Nanobody mutations against an Enterobacteriaceae PLP-dependent aminotransferase domain

The target is a pyridoxal phosphate-dependent enzyme of the aminotransferase class I/II fold from Enterobacteriaceae, and the sequence used may be only one domain of it. The binder is a 114-residue nanobody. Everything below, structures and outcomes alike, was computed by a structural model and never measured, so treat it as likely but unproven.

Target sequence: MQQCPLVSAQRDMMSAQLTALGFRVAPSCANFLFFDCGQPAAELAQRLLCDGVIIKPWREKGYEHWIRVSVGNEQDNQQFIRSLKRILAEDAA
Starting nanobody: QVQLVETGGGLVQPGGSLRLSCTASGFKFSKAQMTWYRQAPGKQRELVAVIFSYGGSTNYTDSVRGRFTISRDNTKNMVYLQMNSLKPEDTAVYYCNVVYSDSWGQGTQVTVSS

This is the structural model for those sequences.
């Protein structure tokens, strides 16, 4: 990672949390993660936006389930994970 | 409230096959992302396979990819794990769950031994 140590640690923690939710996470040395969310990414992105969480859904053919999420500070990263878990739990409730 | 009942475990020789079943209740099964986990003695519980609620998409941990197949039947609220080419390293108690629940079933023991 060419970013500061805090960004690398947060990236690794986010990657582990996404993997624990069952998502396929692409390897990254950057300040973002790219993962397959298992559902239409544009729709999930809109739901995350309603919680104030901004991510980039991939729109290229063959990648419609893929999301790019920037690695931020701990608070922003935790909000992303919490909102994602809440959305998944609400669907099942 | 979430209830999960795992069945289908047993003793099998290396190279053998088993099919695990999980009956789920207490949540909207057809909308839920369902996951199989396993826990070997002295180790932490690990994710094995996931089946998403949309489109039947699946994902697997690398050590089982190509050998295990997760599937679901939304009409019966059941999730399955077909385990082929079993190895001693697959010996564990297997649990199913909805990925965000802290409620666990009893699990089902799989033992791969000659």
């Amino acid at each position: 990672m060419q970013q500061c140590p805090l960004v690398s640690a947060q990236r690794d923690m986010m990657s582990a949390q996404l993997t624990a939710l069952g998502f396929r996470v692409a390897p990254s040395c950057a300040n973002f993660l790219f993962f397959d969310c298992g559902q239409p990414a544009a729709e999930l992105a809109q739901r995350l936006l309603c919680d104030g969480v901004i991510i980039k859904p991939w729109r290229e053919k063959g990648y419609e389930h893929w999301i790019r999420v920037s690695v931020g500070n701990e608070q922003d990263n935790q909000q992303f994970i919490r909102s994602l878990k809440r959305i998944l739990a609400e669907d099942a409730a | 409230q979430v209830q999960l009942v795992e069945t289908g475990g047993g003793l099998v020789q290396p190279g053998g096959s088993l099919r695990l079943s999980c009956t789920a209740s207490g949540f909207k099964f057809s909308k839920a992302q369902m996951t199989w986990y396993r826990q070997a003695p002295g180790k932490q519980r690990e994710l094995v396979a996931v089946i998403f609620s949309y489109g039947g998409s699946t994902n697997y941990t690398d050590s089982v990819r190509g050998r295990f197949t997760i599937s679901r039947d939304n009409t019966k609220n059941m999730v399955y794990l077909q385990m082929n080419s079993l190895k001693p390293e697959d010996t564990a108690v297997y649990y199913c769950n909805v990925v965000y629940s802290d409620s666990w079933g009893q699990g089902t023991q799989v033992t791969v031994s000659s």

Numbering is sequential along each chain, not a standard antibody scheme. In the starting model, CDR1 sat at the target's C-terminal end, where Lys28 packed on Ala92 and Ala93, hydrogen-bonded to the backbone of Ala93, and paired backbone to backbone with Ala92. Gln33 hydrogen-bonded to the backbone of Leu21. CDR2 covered the target's loops: Val50 on Gly22, Phe52 on Phe23 and Gly38, Tyr54 on Gln39, Pro40 and His65, and Asn59 on Arg24, with a hydrogen bond to the backbone of Gly22. In CDR3, Val99 packed on Leu21, while Tyr100 packed on Leu88, Ala89 and Ala92 and hydrogen-bonded to the backbone of Leu88. The binder's framework Arg65 lay near the target's Arg24, a pairing of like charges. This design was the first current lead.

1. The first mutant combined Y54I, N59D and V99I, and it is predicted to impair binding severely, so the starting design stayed the current lead. Tyr54 had packed on target Gln39, Pro40 and His65, Asn59 had bonded to the backbone of Gly22, and Val99 had touched Leu21. The model could not place the mutant reliably, so there are no new contacts to compare. Losing the aromatic ring at 54 may have hurt, but the three mutations were not separated.

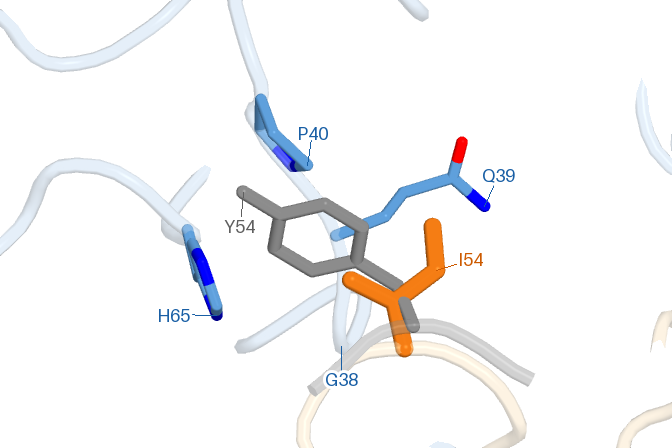
Close-up of Y54I, with the old side chain in gray, the new one in orange and target residues Gly38, Gln39, Pro40 and His65 in blue. Dashes in these pictures mark polar contacts in a single prediction; some don't hold up in repeat predictions, and the text doesn't count them.

2. Next came K31R, N59E and Y100W together. Computed binding went down sharply, and the current lead was kept. Lys31 had only grazed target Asp91 and Ala92, whereas Asn59 and Tyr100 both held hydrogen bonds to target backbone, at Gly22 and Leu88. Again no dependable arrangement emerged. Replacing the neutral Asn59 amide with an acid is one plausible cause, though the bulkier Trp100 could equally be responsible.

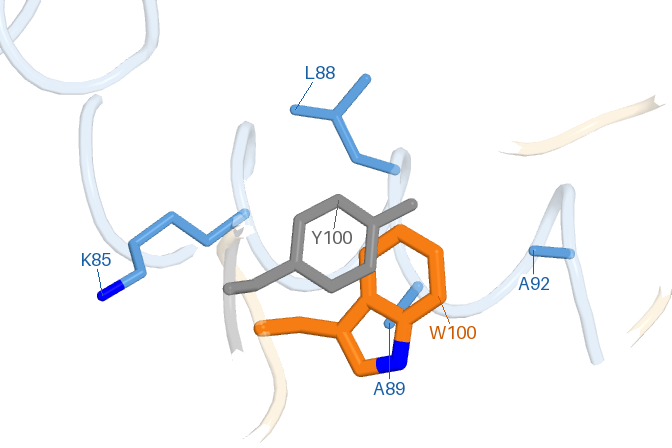
Close-up of Y100W, with target residues Lys85, Leu88, Ala89 and Ala92.

3. K28R, in CDR1, is predicted to improve binding, and it became the current lead. Lys28 had made one side-chain hydrogen bond, to the backbone of target Ala93. Arg28 reached the backbones of Glu90, Asp91 and Ala93, and the backbone pairing with Ala92 survived. The likely reason is that arginine keeps the positive charge but can form more hydrogen bonds than lysine.

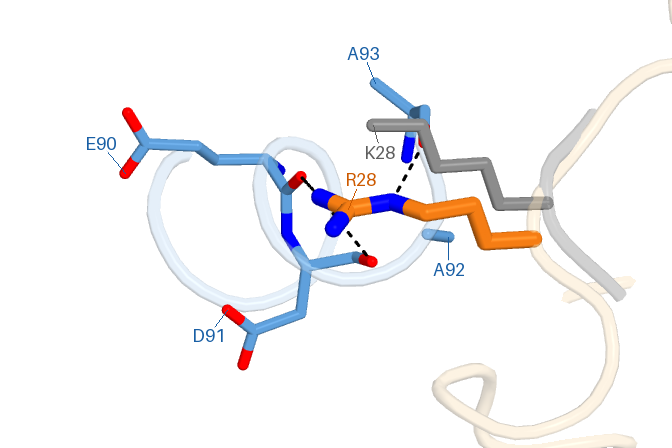
Close-up of K28R, with target residues Glu90, Asp91, Ala92 and Ala93.

4. The mutant carrying Y54W, N59E and Y100N is predicted to impair binding by a wide margin, so the Arg28 design remained the current lead. In that lead, Tyr54 lay on Gln39, Pro40 and His65, Asn59 bonded to the backbone of Gly22, and Tyr100 packed on Ala89 and Ala92. The model gave no trustworthy position for the mutant. A polar Asn100 would suit the target's alanines poorly, but the result cannot be pinned on any one of the three.

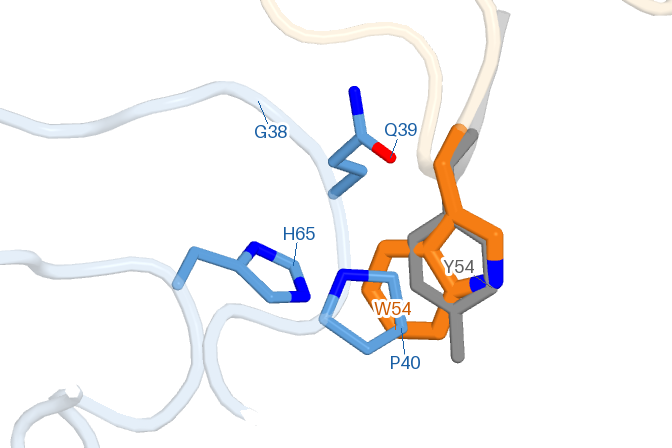
Close-up of Y54W, with target residues Gly38, Gln39, Pro40 and His65.

5. F52S was tested alone, and computed binding went down steeply; the current lead did not change. Phe52, in CDR2, had packed on target Phe23, Cys37 and Gly38. With serine there, the model no longer found a convincing way for the two proteins to meet. The probable cause is the loss of a large hydrophobic side chain, with nothing else in the loop changed to make up for it.

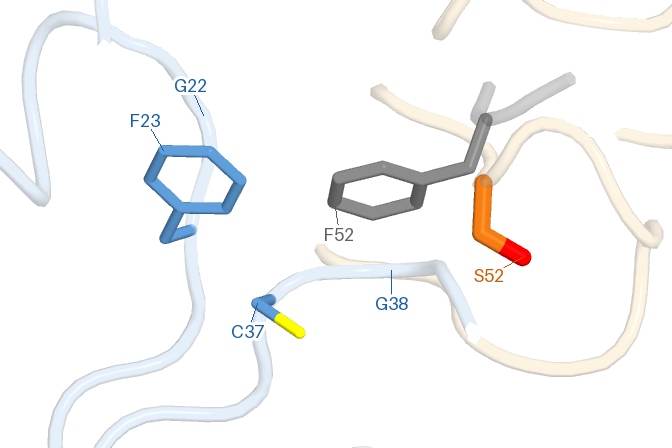
Close-up of F52S, with target residues Gly22, Phe23, Cys37 and Gly38.

6. F52Y, Y54F and V99L were made together, and this mutant is predicted to impair binding strongly, leaving the current lead in place. Tyr52 kept its packing on Phe23 and Gly38 and gained a hydrogen bond to the backbone of Gly22. Phe54 stayed on Gln39 and Pro40 but lost His65, and residue 99 moved from Leu88 to Leu21. These modest shifts do not explain so large a drop.

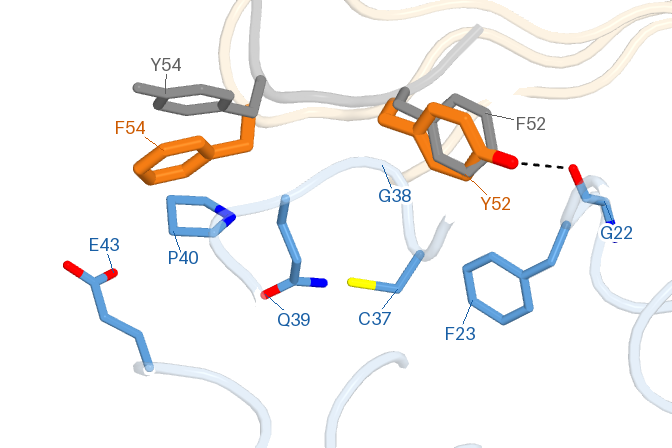
Close-up of F52Y and Y54F, with target residues Gly22, Phe23, Cys37, Gly38, Gln39, Pro40 and Glu43.

7. Y100L, in CDR3, is predicted to improve binding, and it was carried forward as the current lead. Tyr100 had packed on target Ala89 and Ala92; Leu100 packed instead on Leu21 and Lys85. A compact, fully nonpolar side chain probably suits the neighborhood of Leu21 better than a ring bearing a hydroxyl.

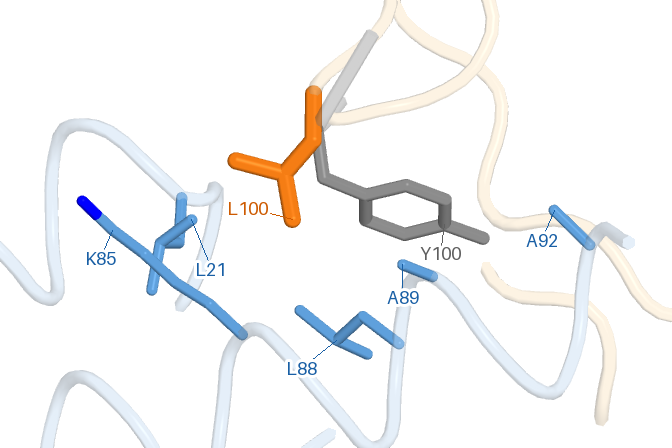
Close-up of Y100L, with target residues Leu21, Lys85, Leu88, Ala89 and Ala92.

8. L100V left computed binding about where it was, so Leu100 was retained in the current lead. Val100 still packed on target Lys85 but exchanged Leu21 for Ala89, while the neighboring Val99 picked up Leu21. Both side chains are aliphatic, which may be why the swap cost so little.

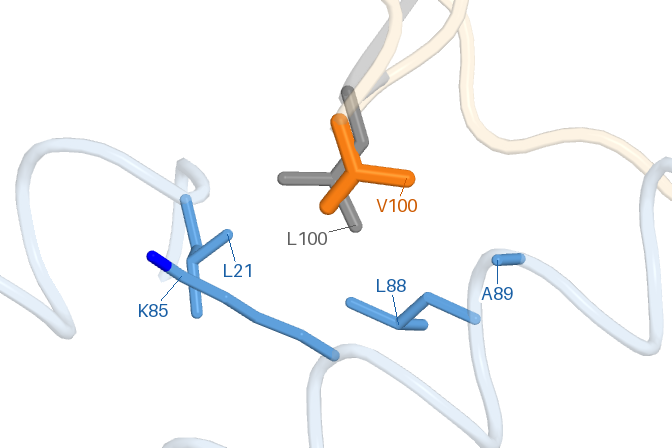
Close-up of L100V, with target residues Leu21, Lys85, Leu88 and Ala89.

9. With R28F, computed binding went down, and the current lead stood. Arg28 had hydrogen-bonded to the backbones of target Glu90 and Ala93 and packed on Ala93. Phe28 kept only the backbone-to-backbone bond with Ala92. Phenylalanine has neither charge nor hydrogen-bonding groups in its side chain, which plausibly accounts for the loss.

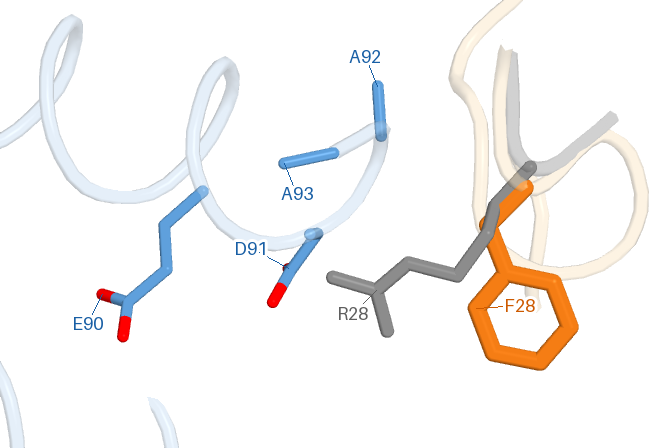
Close-up of R28F, with target residues Glu90, Asp91, Ala92 and Ala93.

10. R28K, which restored the original lysine in the newer background, is predicted to impair binding; Arg28 stayed in the current lead. Lys28 preserved the backbone pairing with target Ala92 and the packing on Ala93, but its side chain no longer bonded to the backbones of Glu90 and Ala93. Positive charge alone therefore seems insufficient here, and arginine's greater hydrogen-bonding capacity appears to matter.

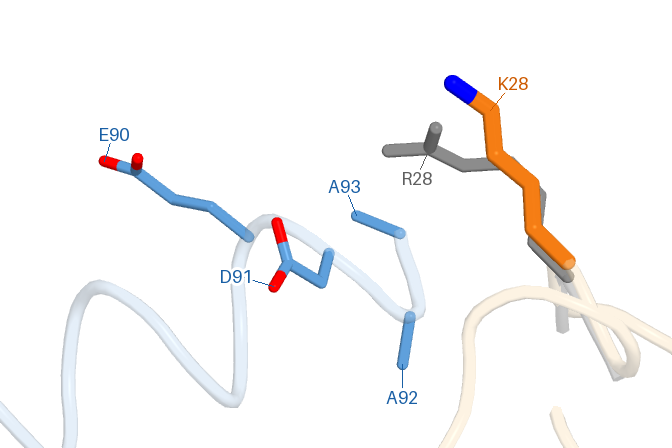
Close-up of R28K, with target residues Glu90, Asp91, Ala92 and Ala93.

11. L100F is predicted to impair binding, so the current lead was unchanged. Phe100 left target Leu21 and Lys85 and packed on Ala89 and Ala92, the same pair Tyr100 had used. Elsewhere, the binder's Ala32 lost its contact with Ala92, and Asn59 lost a hydrogen bond to the backbone of Phe23. An aromatic ring may simply be too bulky for this spot.

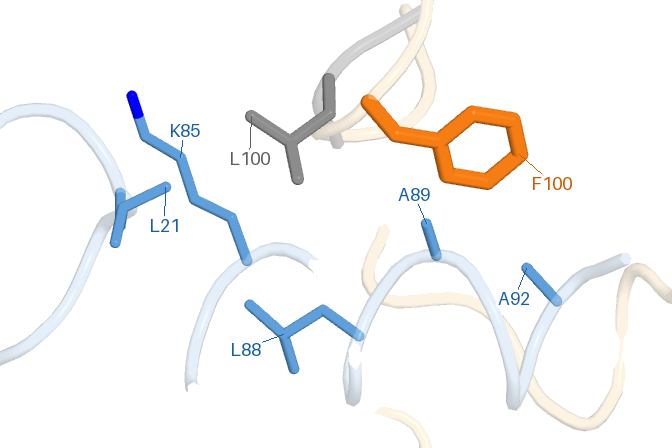
Close-up of L100F, with target residues Leu21, Lys85, Leu88, Ala89 and Ala92.

12. Three neighboring CDR2 mutations, F52S, S53G and Y54H, were made together. The mutant is predicted to improve binding and became the current lead. Phe52 had packed on target Phe23 and Gly38; Ser52 kept Gly38 and hydrogen-bonded to its backbone. Tyr54 had covered Gln39, Pro40 and His65; His54 kept Gln39 and hydrogen-bonded to Asp91. Residue 53 had no steady target contact before or after. New polar contacts may have compensated for the lost hydrophobic ones. F52S alone had been predicted to do great harm in an earlier background, so its effect seems to depend on context, and the gain belongs to the set.

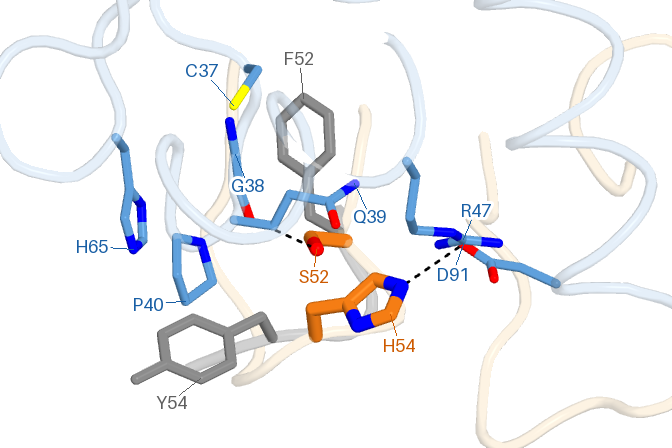
Close-up of Y54H and F52S, with target residues Cys37, Gly38, Gln39, Pro40, Arg47, His65 and Asp91.

13. S57A made next to no difference to computed binding, and the current lead kept Ser57. The serine, in CDR2, had packed on target Gly38 and hydrogen-bonded to His65. Alanine retained the packing but lost the bond, which suggests that this hydrogen bond contributes little.

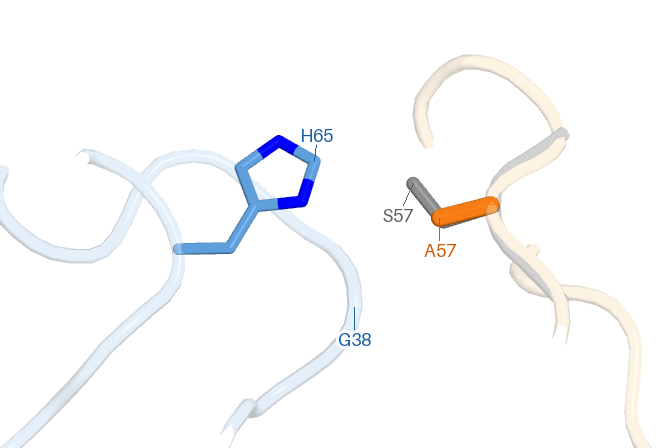
Close-up of S57A, with target residues Gly38 and His65.

14. R28L, N59Y and L100W, tried together, are predicted to impair binding drastically, so the current lead held. Arg28 had bonded to the backbones of target Glu90 and Asp91, Asn59 to the backbone of Gly22, and Leu100 had packed on Leu21 and Lys85. The model offered no reliable placement for the mutant. Leu28 cannot replace arginine's side-chain hydrogen bonds, but the share of each mutation is unknown.

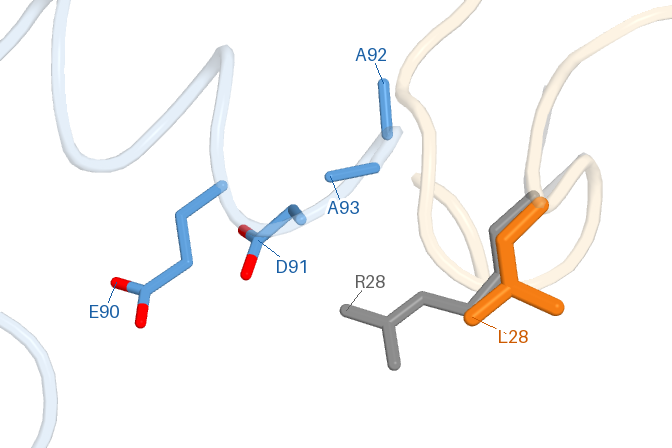
Close-up of R28L, with the mutant laid onto the earlier design's pose and target residues Glu90, Asp91, Ala92 and Ala93.

15. A32P is predicted to impair binding severely, and Ala32 stayed in the current lead. This CDR1 alanine had made just one small contact, with target Ala92, and the model lost any clear arrangement once it was replaced. The lost contact looks too minor to explain the result; proline's rigid backbone may have disturbed the loop.

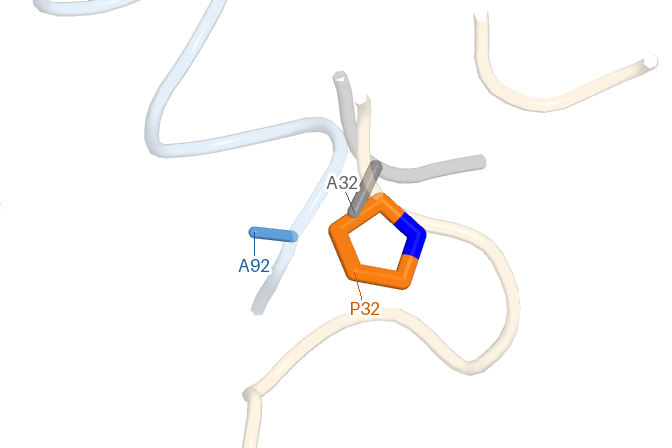
Close-up of A32P, with the mutant laid onto the earlier design's pose and target residue Ala92.

16. L100F was tried again, now beside the altered CDR2, and computed binding went down once more; the current lead kept Leu100. This time Phe100 held on to target Leu21 and Lys85 and added Leu88 and Ala89. More contacts did not bring a better prediction, which fits the idea that a bulky ring is poorly accommodated here.

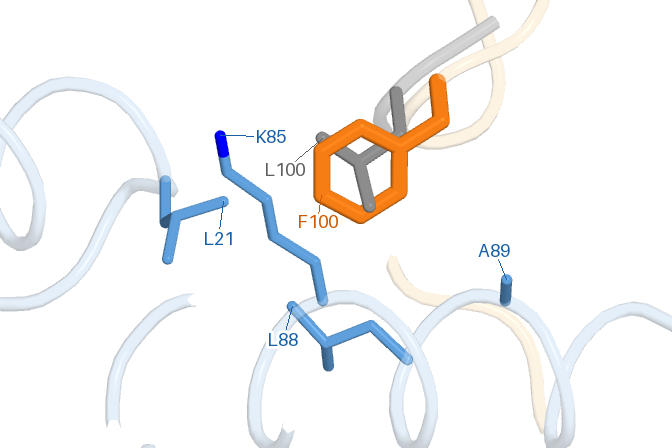
Close-up of L100F in the later background, with target residues Leu21, Lys85, Leu88 and Ala89.

17. L100N is predicted to impair binding greatly, so the current lead was not replaced. Asn100 gave up the packing on target Leu21 and Lys85 for a hydrogen bond to the backbone of Lys85. Arg28 also lost its bonds to the backbones of Glu90 and Asp91. A polar amide is probably a poor substitute for a greasy side chain beside Leu21.

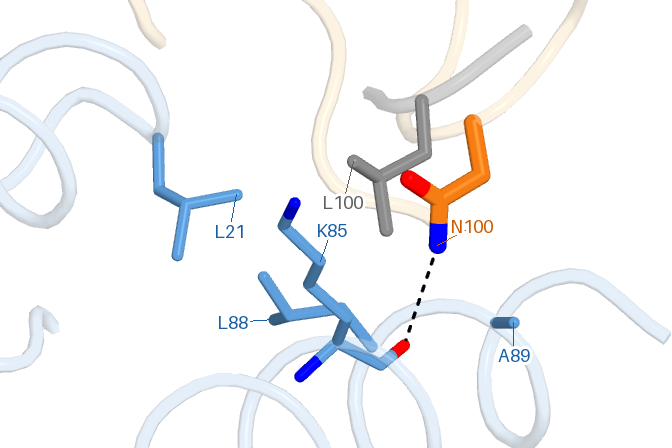
Close-up of L100N, with target residues Leu21, Lys85, Leu88 and Ala89.

18. R28G, S57G and L100S were combined, and computed binding went down, leaving the current lead as it was. Gly28 kept only the backbone pairing with target Ala92, Gly57 formed a backbone-to-backbone bond with Gly38, and Ser100 moved to Ala89. Two side chains that had made useful-looking contacts, at 28 and 100, were cut back at once, which may explain the drop, though the mutations were not tested apart.

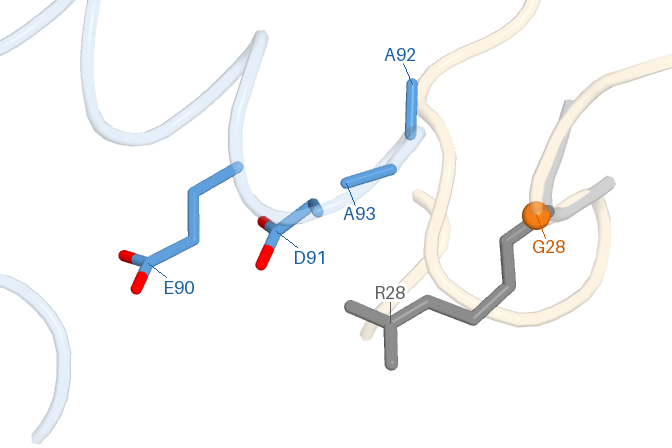
Close-up of R28G, with target residues Glu90, Asp91, Ala92 and Ala93.

The best design overall was therefore the mutant from paragraph 12, which carries K28R, F52S, S53G, Y54H and Y100L relative to the start. Its predicted binding is far better than that of the starting nanobody, and the model places it with confidence.

Final nanobody: QVQLVETGGGLVQPGGSLRLSCTASGFRFSKAQMTWYRQAPGKQRELVAVISGHGGSTNYTDSVRGRFTISRDNTKNMVYLQMNSLKPEDTAVYYCNVVLSDSWGQGTQVTVSS

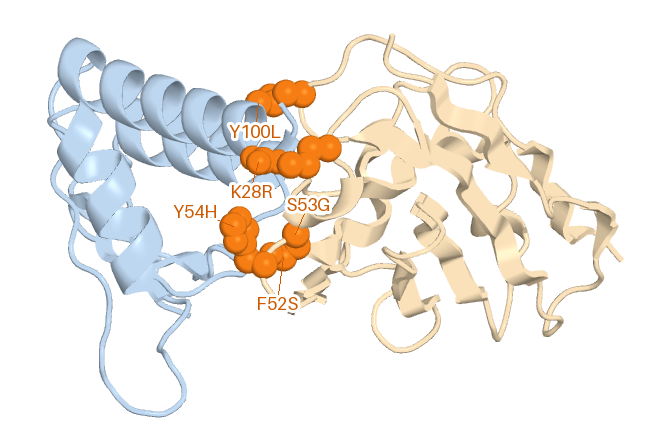
The whole final complex, with the target in pale blue, the binder in pale orange and the side chains that differ from the start shown as orange spheres.

What does this target want from a binder? At position 28, facing the C-terminal end, the predictions favor arginine, whose side chain can hydrogen-bond to the exposed backbone around Glu90 and Asp91. Lysine and phenylalanine each scored worse there when tested alone. At position 100, near Leu21 and Lys85, they favor a compact aliphatic residue: leucine and valine came out about equal, phenylalanine fell short twice, and asparagine was much worse. Avoid bulky rings and polar groups there.

In CDR2, the predictions favor Ser52, Gly53 and His54 as a set against Gly38, Gln39 and Asp91; Ser52 without its partners was harmful in the one background where it was tried. Ser57 appears to tolerate alanine. Asn59, which bonds to the backbone of Gly22, is best left alone: every mutant that changed it was predicted to do much worse, although always alongside other mutations. Ala32 should not become proline. Val99 was changed only in combinations that did badly, so its own preference remains open, as do those of Gln33, Val50 and Arg65, which were never varied.